Target, small ribosomal subunit protein bS20 from Acidobacteriota: MANHKSAAKKAAHDVEARLRNRANRSTMKSAIKRFLVAVATGNKAEATTLLPKTLGVVDKACRKGVLHKNAANRYKSRLTLKVNGLA

Starting design, a 70-residue minibinder: MRQEIFNMLEPIIKGYIANGYTPEELREDAAFKMTINMGLNNLMPFAPAEYHEEYKAIAAEVVEEVLNAQ

Here is the predicted structure of the unmutated complex.
Amino acid sequence: MANHKSAAKKAAHDVEARLRNRANRSTMKSAIKRFLVAVATGNKAEATTLLPKTLGVVDKACRKGVLHKNAANRYKSRLTLKVNGLA
Amino acid sequence: MRQEIFNMLEPIIKGYIANGYTPEELREDAAFKMTINMGLNNLMPFAPAEYHEEYKAIAAEVVEEVLNAQ
């Protein structure tokens, strides 16, 4: 019944009230996942190539209201640190 | 909730395994834990703060599930 999705149902309800752009959310998730996988595999060339694009996706999500400014800034800082840590 | 957390974290964890890390090394690796948290933090801002503890608990379960399967 609804209980197998009770937390997801409440999250979806609140998310719909604040976040309305499913395409931007999906794009951000895909970009971040690809970047973090490149970091995990030690692929410094790919992570370095992906970093500017990934930062741009985070900025776009912030402009669309998907992320708060403080969260976006903190997230971008951590993305940059991950690339530097591969060196 | 669990499926989206799994879809985010599994490829990251498997990436570390492919890079030569063992599950035992990853369980105590601070950089790995930070990377896992970054993946999780990509999901949690789309949910109210009251769900964040549940996200973290499920993420811990997912990490152990994937590591134990290695």
């Amino acid at each position: 019944m609804a209980n197998h999705k009770s937390a997801a149902k409440k999250a979806a309800h609140d998310v719909e009230a604040r976040l309305r752009n499913r395409a931007n959310r999906s794009t951000m998730k895909s970009a971040i996942k690809r970047f973090l996988v490149a970091v995990a595999t030690g692929n410094k060339a790919e992570a370095t190539t992906l970093l500017p694009k990934t930062l741009g996706v985070v900025d776009k999500a912030c402009r669309k209201g998907v992320l708060h400014k403080n969260a976006a800034n903190r997230y971008k800082s951590r993305l940059t640190l991950k690339v530097n840590g591969l060196a | 909730m669990r499926q989206e957390i799994f879809n985010m974290l599994e490829p990251i964890i498997k990436g570390y395994i492919a890079n030569g890390y063992t599950p035992e090394e990853l369980r105590e690796d601070a950089a790995f834990k930070m990377t896992i948290n970054m993946g999780l933090n990509n999901l949690m801002p789309f949910a109210p703060a009251e769900y964040h503890e549940e996200y973290k608990a499920i993420a811990a379960e997912v990490v152990e599930e994937v590591l134990n399967a290695q």

The site is a mostly helical surface of the target. One stretch presents M28, I32, L36, V37 and A40 among the basic residues R25, K29 and K33. Another contributes Y75, R78, L79 and K82, and a loop adds V66 and L67. The binder meets this surface with helices 1 and 3.

All structures here are computed, and so is every verdict on whether a mutation strengthens binding, weakens it or leaves it alone; nothing is measured. Each round mutates the parent sequence, meaning the best binder so far.

Round 1 makes G15F in helix 1, which comes out behind the starting design in the prediction. Binder G15 only grazes target A40 and T41, and with phenylalanine there the binder cannot be placed reliably. Glycine lets a helix approach its partner closely, so a likely reading is that the ring has no room.

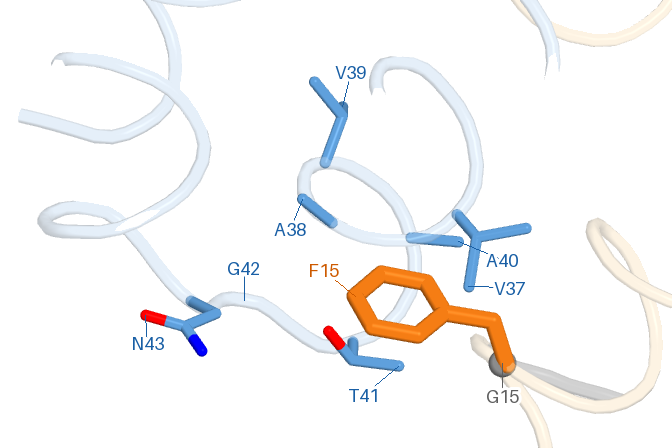
G15F laid onto the parent's pose, with the old residue gray, the new side chain orange and target residues, including A40 and T41, blue. Each close-up shows one of several predicted models, with close polar atoms joined by dashes; the text follows the consensus of the predictions, so the two can differ.

Round 2 pairs M8R in helix 1 with Y51F in helix 4, and the prediction puts the pair behind. Binder M8 rests against target K29 and K33, while binder Y51 has no lasting contact with the target. The variant has no dependable pose. Arginine beside two lysines could be repelled, but its effect cannot be separated from that of Y51F.

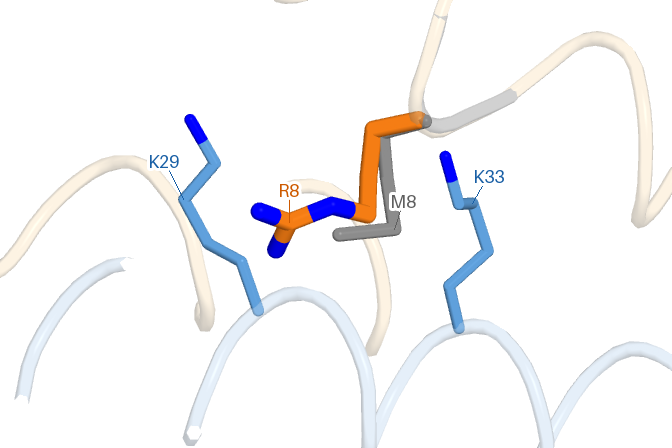
M8R overlaid on the parent's pose, beside target K29 and K33.

With Y16M in helix 1 and E50Y in helix 4, round 3 comes out behind in the prediction. The ring of binder Y16 covers target A40, and binder E50 makes no steady contact. How the variant docks is uncertain. A flexible methionine may be a poor substitute for a flat ring, though either mutation could be responsible.

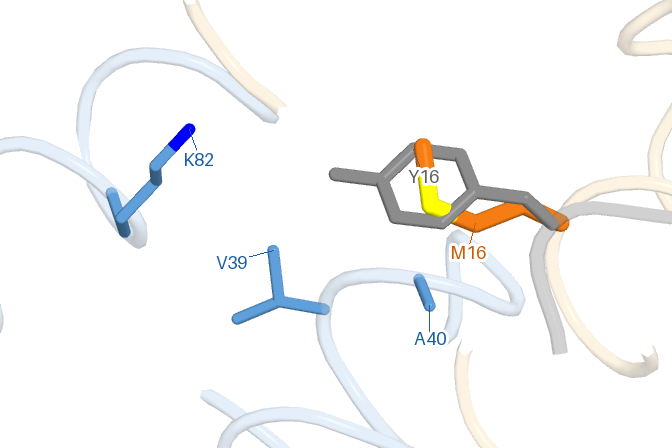
Y16M on the parent's pose, with target V39, A40 and K82.

Round 4 combines F46M in helix 3 with E50Y and is predicted to fall behind the parent sequence. Binder F46 lies against target R25, M28 and V66, and no trustworthy pose emerges for the variant. Losing the aromatic surface on this patch is a plausible cost. However, E50Y is shared with round 3 and may contribute to both results.

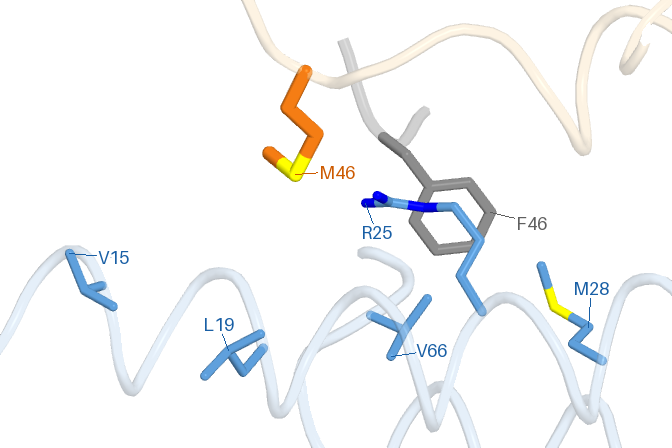
F46M with target residues including R25, M28 and V66.

In round 5, G15W comes out behind in the prediction. The glancing approach of binder G15 to target A40 and T41 gives way to an unresolved complex. Tryptophan and phenylalanine fare alike, which supports the inference that this part of helix 1 sits too close to the target for a large ring.

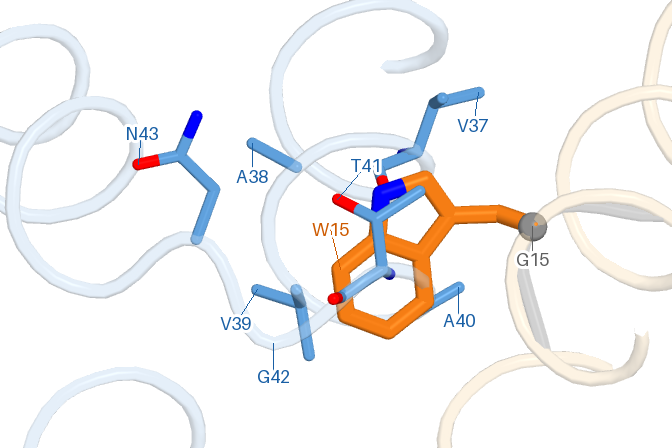
G15W superposed on the parent's pose, along target V37 through N43.

Round 6 puts T35K into helix 3, and the variant lands behind in the prediction. Binder T35 both touches target L36 and hydrogen bonds to target K82. The lysine variant finds no convincing placement. It probably gives up that hydrogen bond while bringing a positive charge next to another.

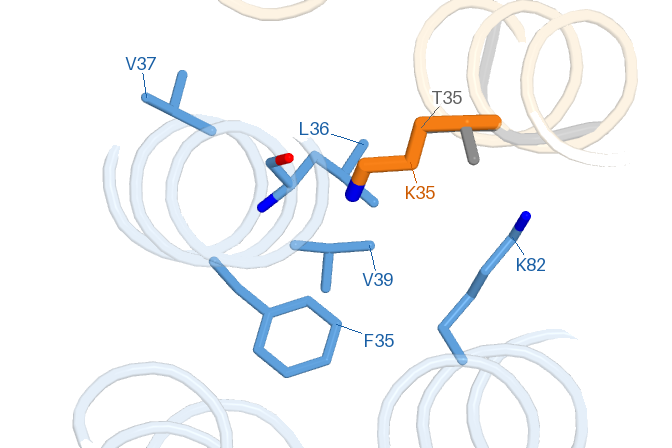
T35K on the parent's pose, with target residues including L36 and K82.

Round 7 tries the opposite charge, T35E, which also comes out behind in the prediction. Glutamate could in principle pair with target K82, yet no reliable pose forms. Since both charges lose, the position seems to need the compact shape of threonine, which can sit against nonpolar target L36 and still offer a hydroxyl.

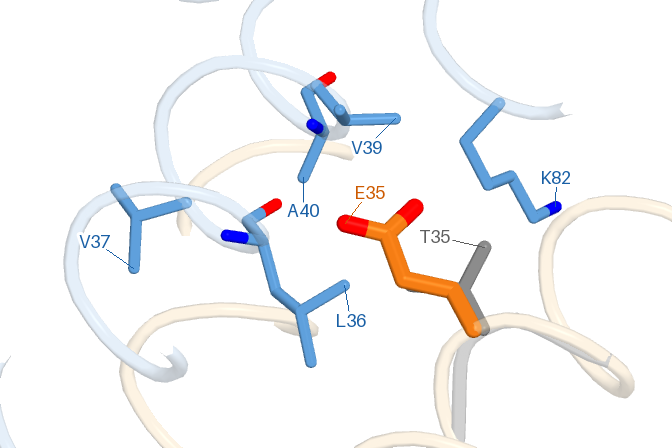
T35E overlaid on the parent's pose, near target L36, A40 and K82.

Round 8 carries I12E in helix 1 and F46V in helix 3, and the prediction leaves it behind. In the parent sequence, I12 leans on target L36 and F46 on target R25, M28 and V66. The variant's contacts cannot be read with confidence. One mutation puts a charge against a leucine and the other shrinks a hydrophobic side chain, so either or both could hurt.

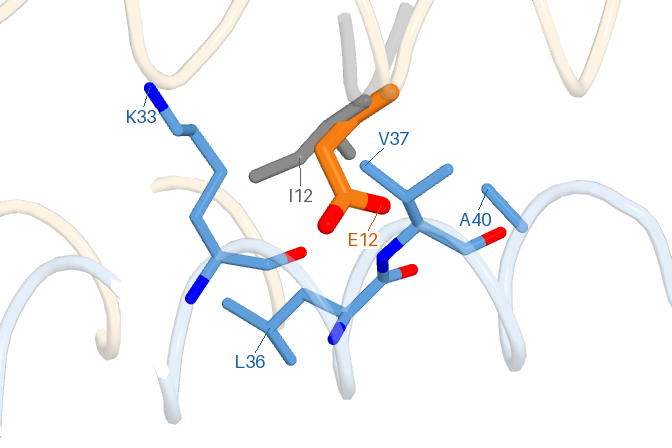
I12E on the parent's pose, facing target K33, L36, V37 and A40.

Round 9 makes N41D in helix 3, which comes out far ahead in the prediction. Binder N41 sits against target Y75, and D41 keeps that contact while adding a salt bridge to target R78. Aspartate is nearly the same shape as asparagine, so the gain most likely comes from supplying a complementary charge without disturbing the fit. N41D enters the parent sequence.

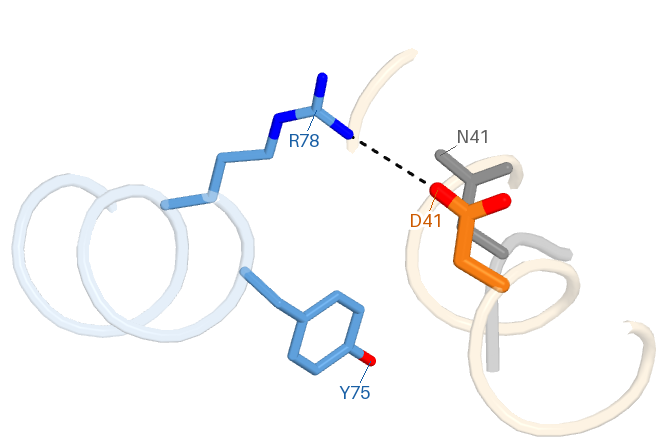
N41D with target Y75 and R78.

Round 10 brings P11Y to helix 1, and the prediction places it far behind the new parent sequence. Binder P11 just brushes target K33 and V37, and the tyrosine variant has no well-defined pose. As at binder position 15, one turn away, light contact may signal a narrow gap that cannot take a ring.

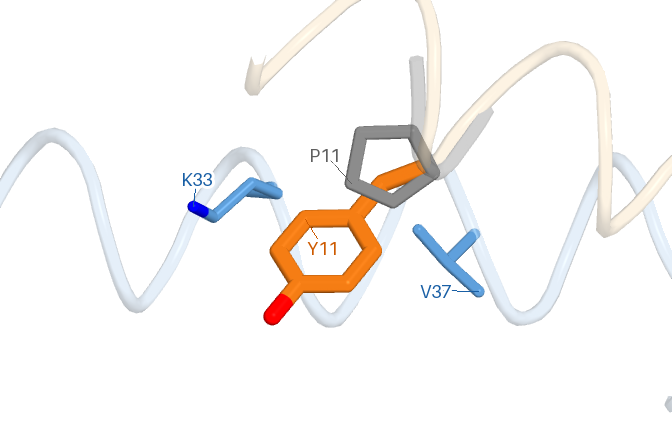
P11Y superposed on the parent's pose, beside target K33 and V37.

N7Q and Y16T, both in helix 1, make up round 11 and come out behind in the prediction. Binder Q7 keeps the hydrogen bond from its backbone to target K33, but T16 scarcely reaches target A40. Binder N19 also loses its hydrogen bond to the backbone of that alanine. In exchange, binder P11 settles against target V37 and binder N42 hydrogen bonds to the backbone of target K29. The contacts suggest that loosening around target A40 outweighs these gains, although Y16T is not tested alone.

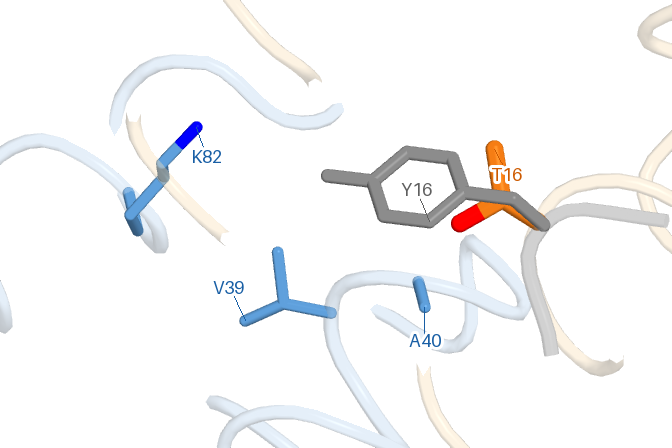
Y16T with target V39, A40 and K82.

In round 12, N42V in helix 3 comes out ahead in the prediction. In the current parent sequence N42 contacts only target I32, whereas V42 reaches target M28, K29 and I32. A branched hydrocarbon probably suits this surface better than an amide, because methionine, isoleucine and the stem of lysine are all nonpolar. N42V is carried forward with N41D.

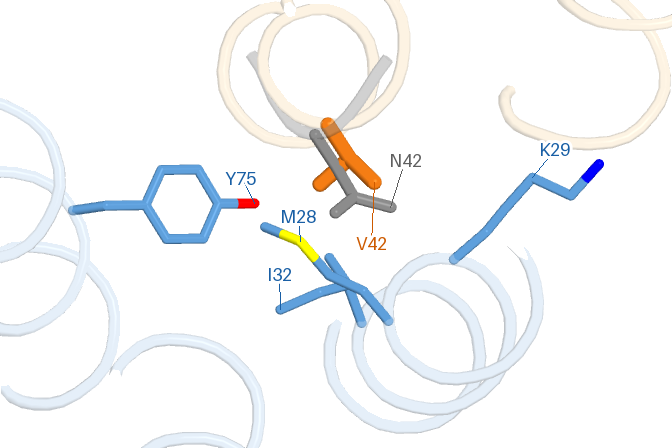
N42V among target M28, K29, I32 and Y75.

Round 13 tests M8Q in helix 1, and the prediction has it behind. Binder M8 lies along target K29 and K33, while Q8 only skims target K29, I32 and K33. Glutamine has a similar length and no charge, so the loss points to the value of a nonpolar side chain against the lysine stems. That reading also fits M8R in round 2.

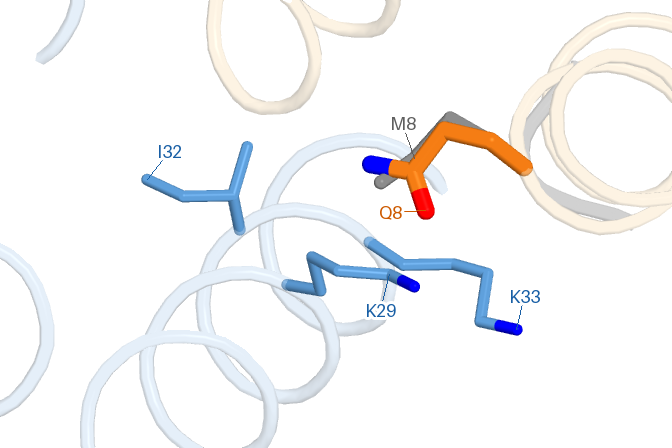
M8Q with target K29, I32 and K33.

Round 14 joins Y16R in helix 1 to G39Y in helix 3 and comes out far behind in the prediction. Binder Y16 covers target A40, and binder G39 sits at the edge of contact with target L36 and Y75. The variant cannot be docked with any certainty. Tyrosine may crowd the middle of the interface, and arginine adds positive charge near a basic surface, but their shares of the loss are unknown.

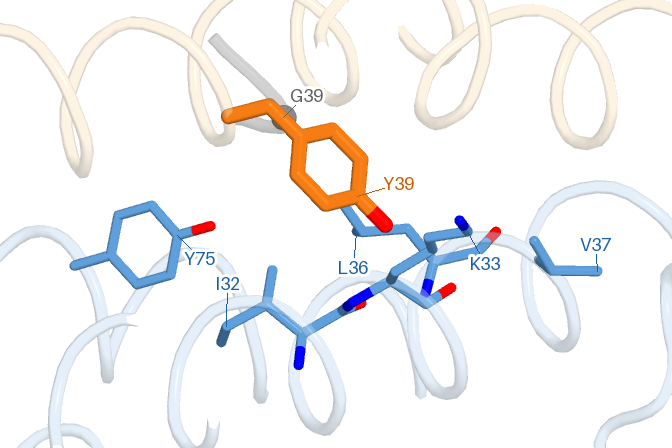
G39Y on the parent's pose, with target residues including I32, L36 and Y75.

Round 15 takes I12E alone, and it falls far behind in the prediction. The contact between binder I12 and target L36 is hydrophobic, and the glutamate variant yields no credible pose. Burying a carboxylate against leucine is the probable penalty. This mutation is therefore harmful without F46V, at least in the current parent sequence, even though the site as a whole is positively charged.

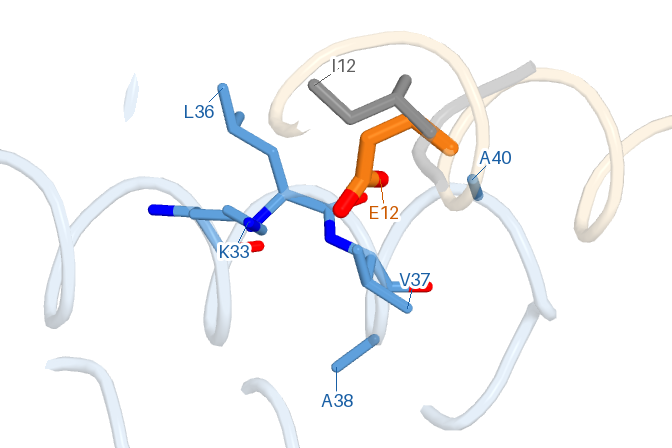
I12E overlaid on the parent's pose, near target K33, L36, V37 and A40.

Round 16 makes M38L and P45S, both in helix 3, and the pair comes out ahead in the prediction. Binder L38 keeps the methionine's contacts with target L36, Y75, R78 and L79, but drops the contact with K82 and the backbone hydrogen bond to Y75. Binder S45 trades the proline's contact with target L67 for a hydrogen bond to target Y75.

Nearby, the backbones of binder D41 and V42 gain hydrogen bonds to target Y75, and binder F46 now touches target K29. The salt bridge from binder E4 to target R25 is lost, as are the contacts of binder M8 with target K29 and binder M34 with target R78. Helix 3 appears to settle more favorably around the target's tyrosine, though neither mutation can be credited alone. Both are kept.

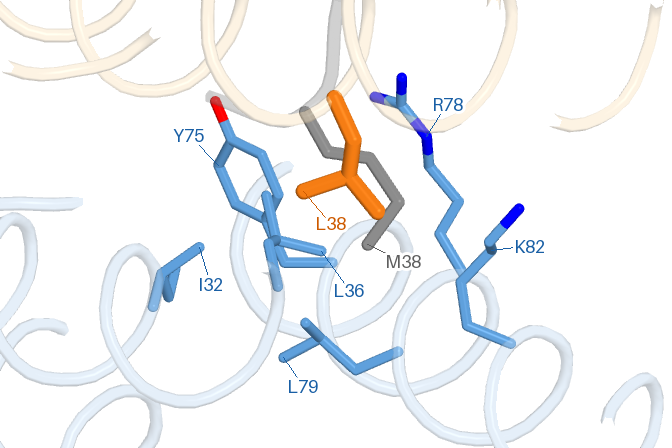
M38L with target I32, L36, Y75, R78, L79 and K82.

The best design overall carries M38L, N41D, N42V and P45S. It comes out far ahead of the start in the prediction, and its interface is modelled with confidence.

Final sequence: MRQEIFNMLEPIIKGYIANGYTPEELREDAAFKMTINLGLDVLMSFAPAEYHEEYKAIAAEVVEEVLNAQ

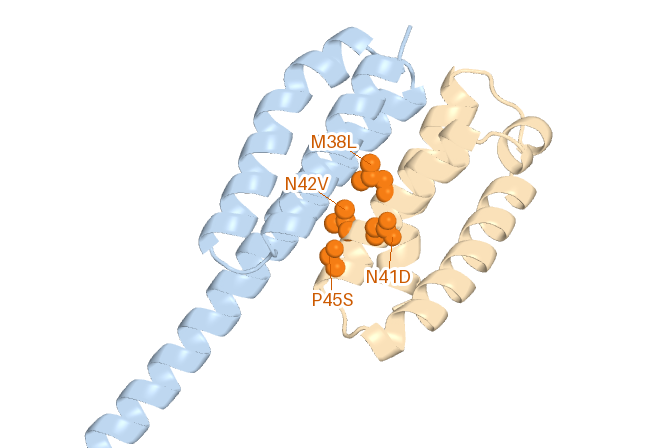
The whole final complex, with the target pale blue, the binder pale orange and side chains that differ from the start as orange spheres.

Against this target, the predictions favor a hydrophobic core of moderately sized side chains with well-placed polar partners around it. On binder helix 3, the clearest preferences are aspartate at 41, paired with target R78, and valine at 42, against target K29 and I32. Threonine at 35 serves both target L36 and K82. Leucine at 38 and serine at 45 are favored as a pair around target Y75. On helix 1, the preference is for nonpolar side chains at 8 and 12, against target K33 and L36 respectively. Binder Y16, on target A40, and F46, on target R25 and M28, look worth keeping aromatic, although that evidence comes only from double mutations.

The predictions disfavor large rings at binder positions 11 and 15, and possibly at 39, where the gap seems narrow. They also disfavor a long charged side chain of either sign at 35, glutamine at 8 and glutamate at 12. Negative charge is favored where it meets a basic target residue while preserving the existing fit, and disfavored where it lands against target L36.